The starting design is a nanobody against a carboxymuconolactone decarboxylase family protein from Solirubrobacter. All the structures here are computed models, and every shift in binding is a prediction, not a measurement. Residues are numbered sequentially along each chain, so nanobody positions may differ from standard antibody schemes.

Target sequence: MNEQLFERGIEIREKMWGPAGARDKVEAATPFSRPLEDLVTVYCFGETWGREQELSHDIRSMLTIGMLIALGRSHEIRVHVQGALANGVTIEQIREVLLHSAIYCGIPAAVDAFRNAEAVLTELGEL

Starting nanobody sequence: QVQLVESGGGLVQAGGSLRLSCAASGRSFSTYSYGWFRQAPGKEREFVAAINYIRDRTYYADSVKGRFTISRDNAKNTVYLQMNSLKPEDTAVYYCAAASNPFGPRDLGKYDYWGQGTQVTVSS

Folding the sequences together gives this model.
Amino acid sequence: MNEQLFERGIEIREKMWGPAGARDKVEAATPFSRPLEDLVTVYCFGETWGREQELSHDIRSMLTIGMLIALGRSHEIRVHVQGALANGVTIEQIREVLLHSAIYCGIPAAVDAFRNAEAVLTELGEL
Amino acid sequence: QVQLVESGGGLVQAGGSLRLSCAASGRSFSTYSYGWFRQAPGKEREFVAAINYIRDRTYYADSVKGRFTISRDNAKNTVYLQMNSLKPEDTAVYYCAAASNPFGPRDLGKYDYWGQGTQVTVSS
Repeated sequence: MNEQLFERGIEIREKMWGPAGARDKVEAATPFSRPLEDLVTVYCFGETWGREQELSHDIRSMLTIGMLIALGRSHEIRVHVQGALANGVTIEQIREVLLHSAIYCGIPAAVDAFRNAEAVLTELGEL
Repeated sequence: QVQLVESGGGLVQAGGSLRLSCAASGRSFSTYSYGWFRQAPGKEREFVAAINYIRDRTYYADSVKGRFTISRDNAKNTVYLQMNSLKPEDTAVYYCAAASNPFGPRDLGKYDYWGQGTQVTVSS
């Protein structure tokens, strides 16, 4: 495992979700789940999100939310709304991503996305 | 993994001001959320103020809103509580706390690390 990419991935995860969604989560992984946690940390965050000079994290967050809406991944939508705020995406921009999804993903997907985003934003005291 | 040390407590007259500091050591200072809690003699520990890492969003108990200000300085790894217009009811031991995620800022059960506390006494 590439240690530099792993530590880079941890830094990016900490920025988005705090220590609880980064090193703490990796250290809490079971032997069964640890290979997936390492893969996510190294390749998703260290390698791909680590290319912020090419596409900044705020834009990557909005793109990621759109893909998750299309896939119907309600839990991951909640996770990435939190991460998007941490990356500097505004509440207005999040709402626009969700509205845009109604056109290209359909109304039921957009309704689910609004419900999940509103829940997270409310828990964070942003609404 | 995070150690917290409060300072700046003491005796002050009603109407006065005091600034508490919370020095944090360990990695990831800027990605923790921080809170101040207080405990008066014979009472349960209660929420005072919190600041999360997401856009430095702040939260205050109704009893201190407008009088207390939480802030942080990432360069100094320090969280502050500026307490103005102090009242005898503000007399308590003040605790700094850190949380690994920003949810439930008013809930002391969400905080993973705690300082030893510093005494604040407000005389009449």

In the model, all three CDRs of the nanobody meet a patch of target helices and loops. CDR1 lies near target Glu14 and Pro19: the binder's Ser28 hydrogen-bonds to Glu14, Thr31 packs against the same residue, and Tyr32 rests on Pro19. Arg27 sits close to target Arg23, a pairing of like charges. CDR2 crosses the middle. Its Tyr53 reaches the loop around target Gly18, Ile54 fills a greasy spot formed by Leu85, Ala86 and Leu124, and Arg57 and Tyr59 bond to the target backbone near Gly125. CDR3 adds Ser100 against Pro19 and Ala20, then Pro102 and Phe103 against the helix that ends near Leu124.

## Round 1: position 53

The mutation is tryptophan in place of Tyr53, in CDR2. The tyrosine side chain hydrogen-bonds to the backbone of target Met16, Trp17 and Gly18 and to Gln82, and it packs against the first three.

The new nanobody is expected to be a stronger binder than the starting design, so Trp53 is kept and defines the current lead. Trp53 has fewer hydrogen bonds, with one to the backbone of Lys15, and packs on Trp17 and Gly18. Nearby, Ile54 gains contact with Gln82 and gives up Leu124. The contact list alone does not explain the gain; tryptophan's larger aromatic surface may compensate for the lost polar contacts.

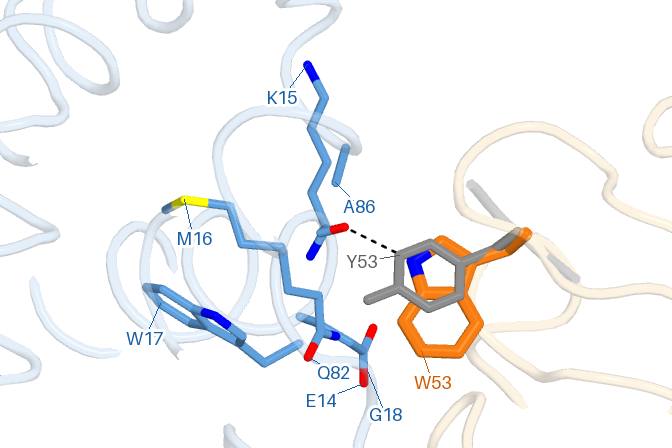
Tryptophan in place of Tyr53, with the old side chain in gray, the new one in orange and target residues in blue, including Lys15, Met16, Trp17, Gly18 and Gln82. In every panel, a dashed line is a polar contact in that particular model; the discussion ignores those that don't recur across predictions.

## Round 2: position 102

Here valine replaces Pro102 in CDR3. In the current lead this proline packs against target Gln82 and Leu124.

The change is expected to hurt, and the current lead stands. Val102 still touches Leu124 but no longer reaches Gln82. The lost contact probably contributes, since valine is also nonpolar and greasiness alone is not what changes.

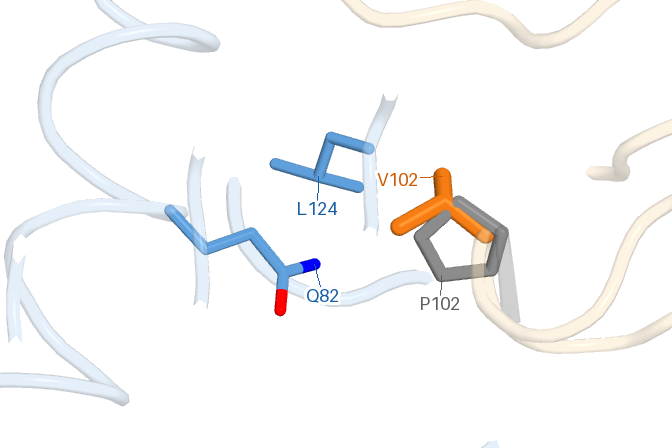
Valine in place of Pro102, shown with target residues Gln82 and Leu124.

## Round 3: position 101

Glutamate takes the place of Asn101, next door in CDR3. The asparagine sits at the rim of the interface, with only a marginal contact to target Ala20.

Predicted affinity stays about level, so the mutation is not carried forward. Glu101 has the same marginal contact with Ala20, while Tyr59 of the nanobody picks up packing on Leu124. A side chain that meets so little of the target likely has little influence on binding, even when its charge changes.

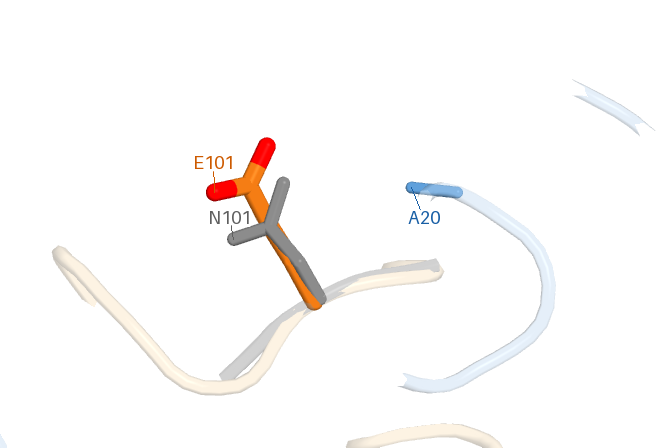
Glutamate in place of Asn101, shown with target residue Ala20.

## Round 4: position 28

This mutation puts aspartate in place of Ser28, in CDR1. The serine hydrogen-bonds to target Glu14.

The modelled interaction gets weaker, and Ser28 stays. The hydrogen bond is gone, and Asp28 now sits near Glu14 with the same negative charge. Repulsion between the two acids is the likely reason.

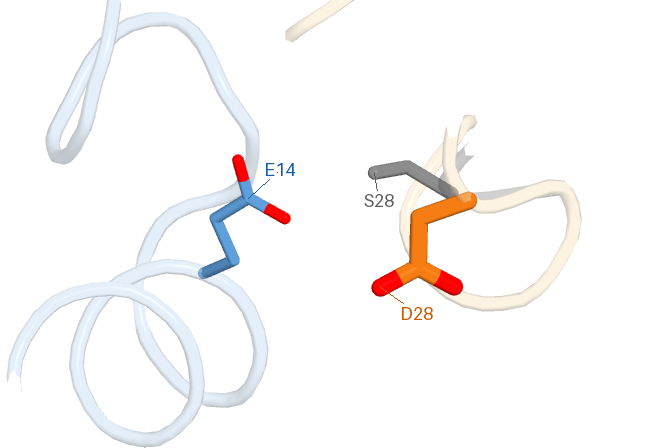
Aspartate in place of Ser28, shown with target residue Glu14.

## Round 5: position 103

Tyrosine replaces Phe103 in CDR3, which amounts to adding a hydroxyl group to the ring. The phenylalanine packs against target Gln82, Val120, Glu123 and Leu124.

No real change in binding is predicted, and the current lead keeps its phenylalanine. Tyr103 holds its packing on Gln82, Glu123 and Leu124 and adds a hydrogen bond to Gln82, but it loses Val120. Elsewhere, Tyr59 gains Leu124 and Ser100 loses Pro19. The large aromatic ring is retained, which may be why the gains and losses roughly balance.

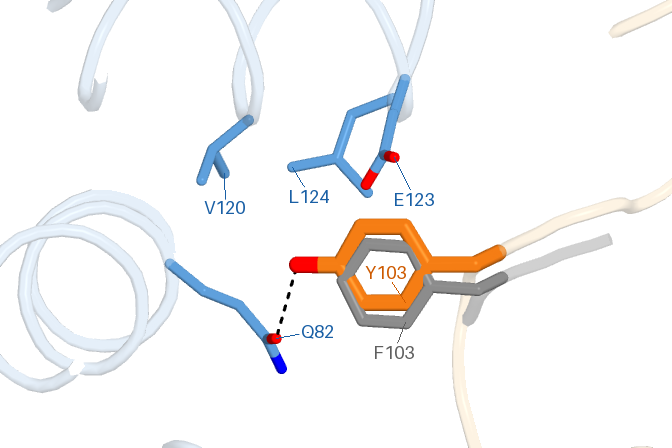
Tyrosine in place of Phe103, shown with target residues Gln82, Val120, Glu123 and Leu124.

## Round 6: position 55

Leucine is placed at Arg55, in CDR2. The arginine forms a salt bridge with target Glu126 and packs on both Glu126 and Leu85.

This nanobody is expected to be a much weaker binder, and Arg55 remains in the current lead. Leu55 makes only slight contact with Leu85. Its neighbors suffer too: Ile54 loses Gln82, and Arg57 loses its hydrogen bond to the backbone of Gly125. Leucine has no charge with which to answer Glu126, so the missing salt bridge is a likely part of the loss.

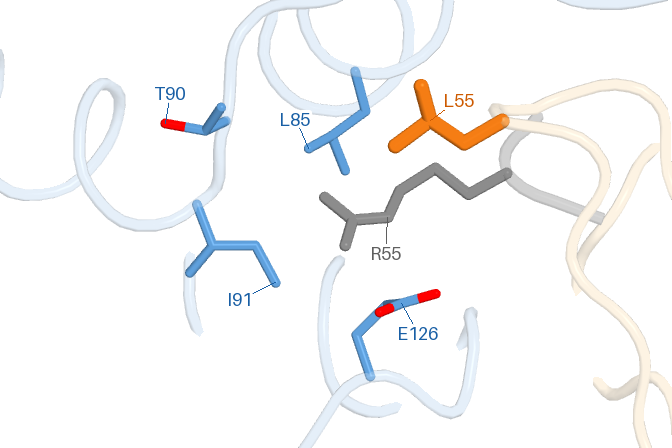
Leucine in place of Arg55, shown with target residues Leu85, Thr90, Ile91 and Glu126.

## Round 7: position 31

The mutation is glycine in place of Thr31, in CDR1. The threonine both hydrogen-bonds to target Glu14 and packs against it.

Predicted affinity falls sharply, and Thr31 is retained. The model no longer settles on a reliable placement of the nanobody, so there are no new contacts to interpret. Glycine has no side chain to offer Glu14, which probably accounts for some of the damage.

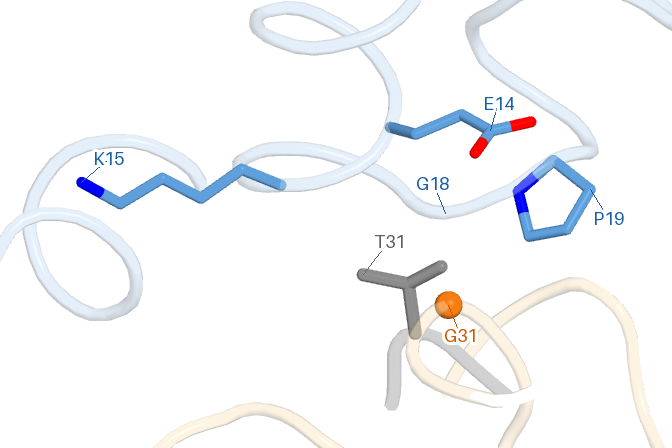
Glycine in place of Thr31, shown with target residues Glu14, Lys15, Gly18 and Pro19.

## Round 8: position 32

Tryptophan replaces Tyr32, also in CDR1. The tyrosine packs on target Pro19.

The swap is expected to hurt badly, and the current lead is unchanged. Again the modelling gives no trustworthy arrangement at the interface, so the contacts cannot explain the result. Tryptophan is bulkier than tyrosine, and one possibility is that the extra size does not fit here.

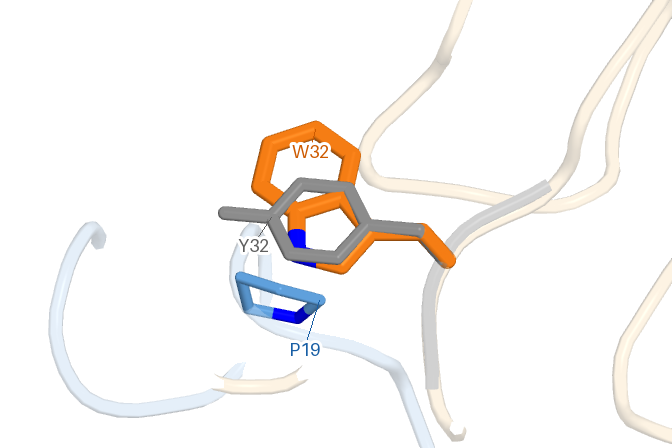
Tryptophan in place of Tyr32, shown with target residue Pro19.

## Round 9: position 103 again

Histidine now stands in for Phe103, whose ring packs on target Gln82, Val120, Glu123 and Leu124.

The modelled interaction weakens, and phenylalanine stays. His103 forms hydrogen bonds to Gln82 and Glu123 but packs only on Glu123 and Leu124. Histidine is aromatic but smaller and more polar than phenylalanine, so the added hydrogen bonds may not repay the lost greasy contact.

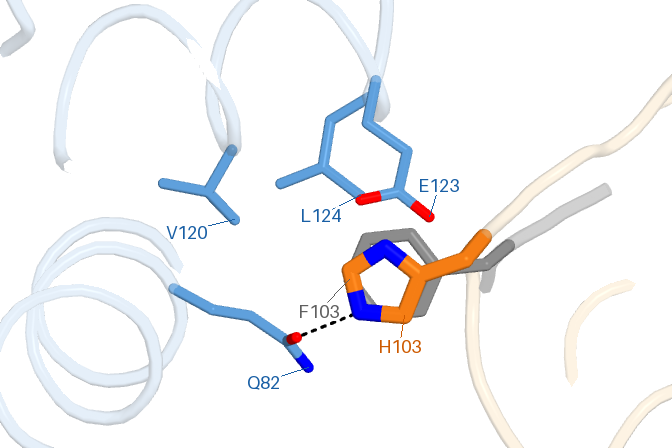
Histidine in place of Phe103, shown with target residues Gln82, Val120, Glu123 and Leu124.

## Round 10: position 102 again

Leucine is tried at Pro102, which packs against target Gln82 and Leu124 in the current lead.

A much weaker binder is expected, and the proline is kept. No dependable pose emerges, so the contacts leave the cause open. Leucine is nonpolar, as proline is, but lacks proline's rigid ring; a change in the loop's shape is one plausible explanation.

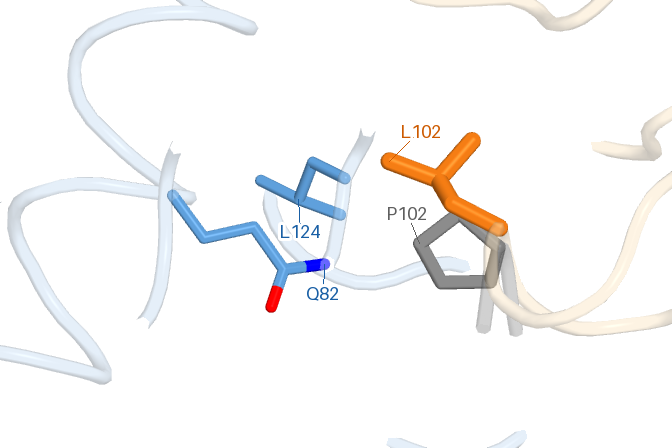
Leucine in place of Pro102, shown with target residues Gln82 and Leu124.

## Round 11: position 28 again

Proline replaces Ser28, the CDR1 residue that hydrogen-bonds to target Glu14.

Predicted affinity falls, and the current lead carries on with serine. Pro28 packs against Glu14, but the hydrogen bond is lost. Proline's side chain cannot hydrogen-bond, so it probably makes a poorer partner for a charged residue.

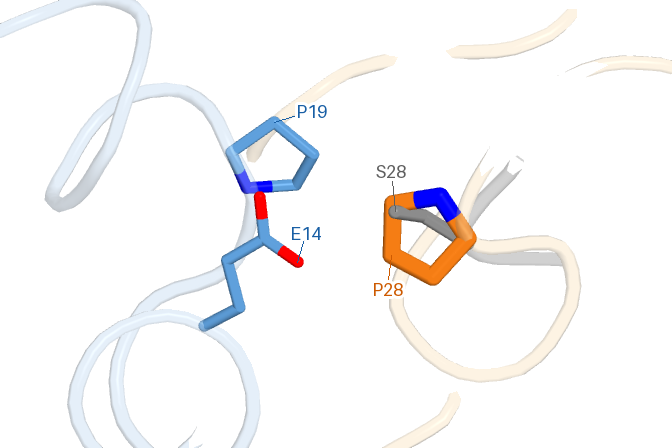
Proline in place of Ser28, shown with target residues Glu14 and Pro19.

## Round 12: a third change at position 103

This time leucine takes the place of Phe103, with its packing on target Gln82, Val120, Glu123 and Leu124.

The result is expected to be a weaker binder, and Phe103 stays. Leu103 keeps Glu123 and Leu124 but loses Gln82 and Val120. Leucine is greasy but smaller and not aromatic, so it likely covers less of this surface.

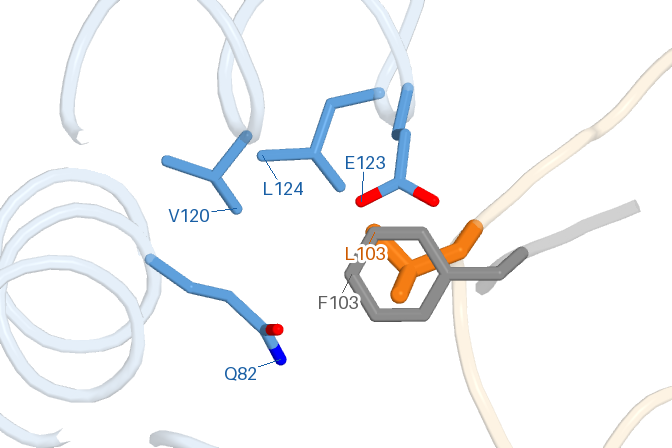
Leucine in place of Phe103, shown with target residues Gln82, Val120, Glu123 and Leu124.

## Round 13: position 57

Lysine replaces Arg57 in CDR2. In the current lead, the arginine side chain hydrogen-bonds to the backbone of target Gly125.

This mutation is expected to help, so Lys57 joins Trp53 in a new current lead. Lys57 keeps the hydrogen bond to the Gly125 backbone and also packs on that residue, while Tyr59 gains packing on Leu124. The positive charge is preserved, and the extra packing may explain the improvement.

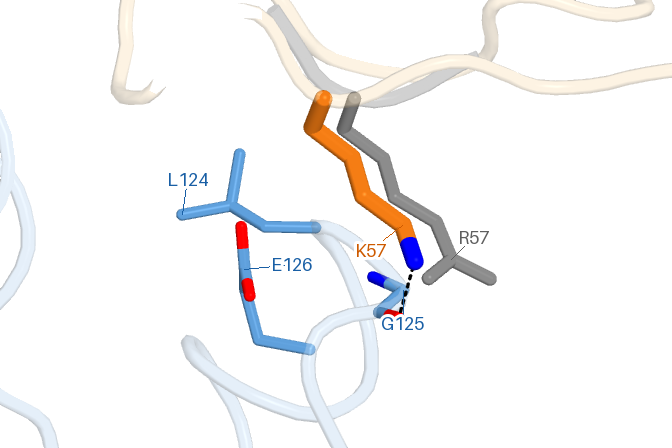
Lysine in place of Arg57, shown with target residues Leu124, Gly125 and Glu126.

## Round 14: position 104

Threonine is substituted for Gly104, in CDR3. The glycine has no steady contact with the target.

The modelled interaction gets far weaker, and Gly104 is retained. Thr104 makes only a faint contact with target Glu123, which does not explain so large a drop. Glycine allows backbone shapes that other residues resist, so the loop may depend on it.

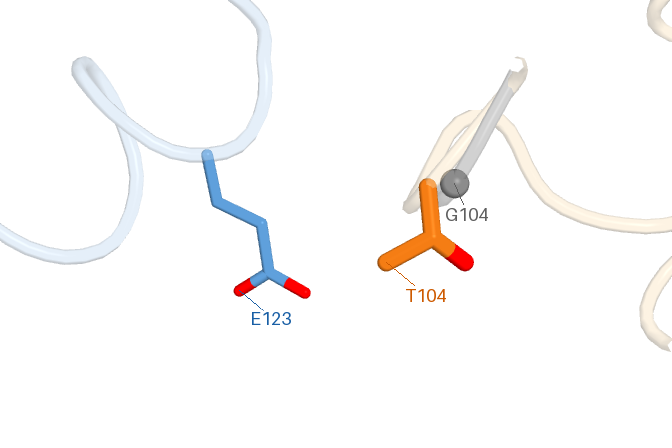
Threonine in place of Gly104, shown with target residue Glu123.

## Round 15: position 54

Methionine replaces Ile54, in the middle of CDR2. The isoleucine packs on target Gln82, Leu85 and Ala86.

Predicted affinity drops steeply, and the current lead keeps its isoleucine. Met54 holds Leu85 and Ala86 and trades Gln82 for Leu124. Around it, Arg55 loses its packing on Leu85, and Lys57 loses both its contacts with Gly125. Methionine is greasy too, but longer and more flexible, and it may disturb these neighbors.

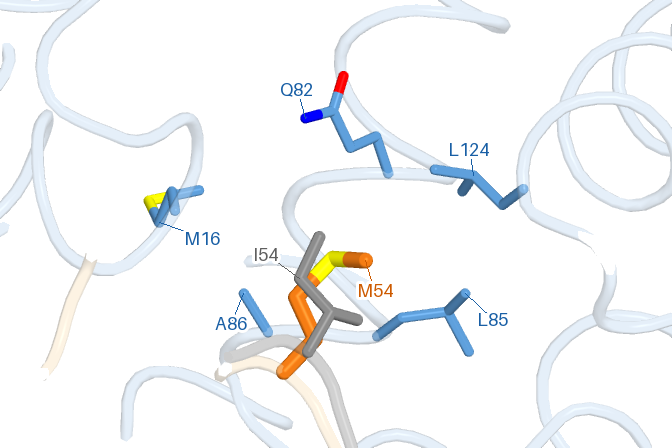
Methionine in place of Ile54, shown with target residues Met16, Gln82, Leu85, Ala86 and Leu124.

## The resulting design

The best design overall is the lead from round 13, which carries tryptophan at position 53 and lysine at position 57. It is predicted to bind far better than the starting nanobody, though the modelled interface earns only moderate confidence.

Final nanobody sequence: QVQLVESGGGLVQAGGSLRLSCAASGRSFSTYSYGWFRQAPGKEREFVAAINWIRDKTYYADSVKGRFTISRDNAKNTVYLQMNSLKPEDTAVYYCAAASNPFGPRDLGKYDYWGQGTQVTVSS

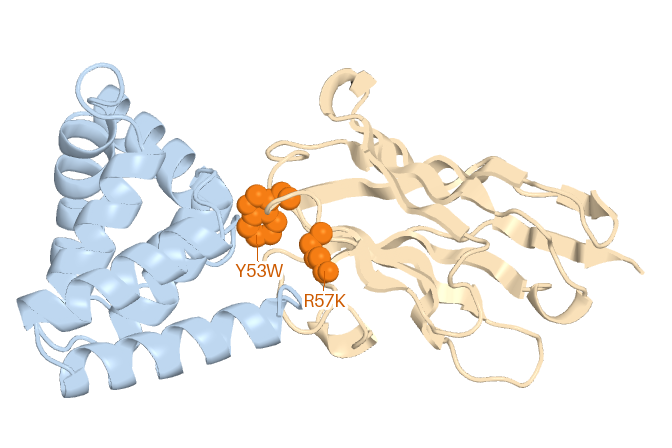
The whole final complex, with the target in pale blue, the nanobody in pale orange and the side chains that differ from the start as orange spheres.

## What this target wants from a binder

The predictions favor a binder that combines greasy contact in the center with well-placed polar groups at the edges. At position 53, a large aromatic side chain suits the loop around target Trp17 and Gly18, with tryptophan preferred over tyrosine. Beside it, isoleucine at 54 suits the surface formed by Gln82, Leu85 and Ala86, and the similarly greasy methionine is no substitute.

Position 103 favors a large, mostly nonpolar aromatic ring against Gln82, Val120, Glu123 and Leu124. Phenylalanine and tyrosine are predicted to serve about equally well; histidine and leucine fall short. At 102, proline is favored over both valine and leucine.

Charge matters near the target's acids. Arginine at 55 pairs with Glu126, and leucine there is costly. At 57, both residues tried are positively charged, with lysine favored over arginine beside Gly125. Near Glu14, small side chains that can hydrogen-bond look best: serine at 28 and threonine at 31. A negative charge at 28 is best avoided, as is proline there or glycine at 31.

Two preferences are clearer than their causes: tyrosine over tryptophan at 32, and glycine over threonine at 104, where direct contact is not the issue. Position 101 appears tolerant, at least of glutamate. Arg27, close to target Arg23, is never varied, so whether that like-charged pairing costs anything remains open.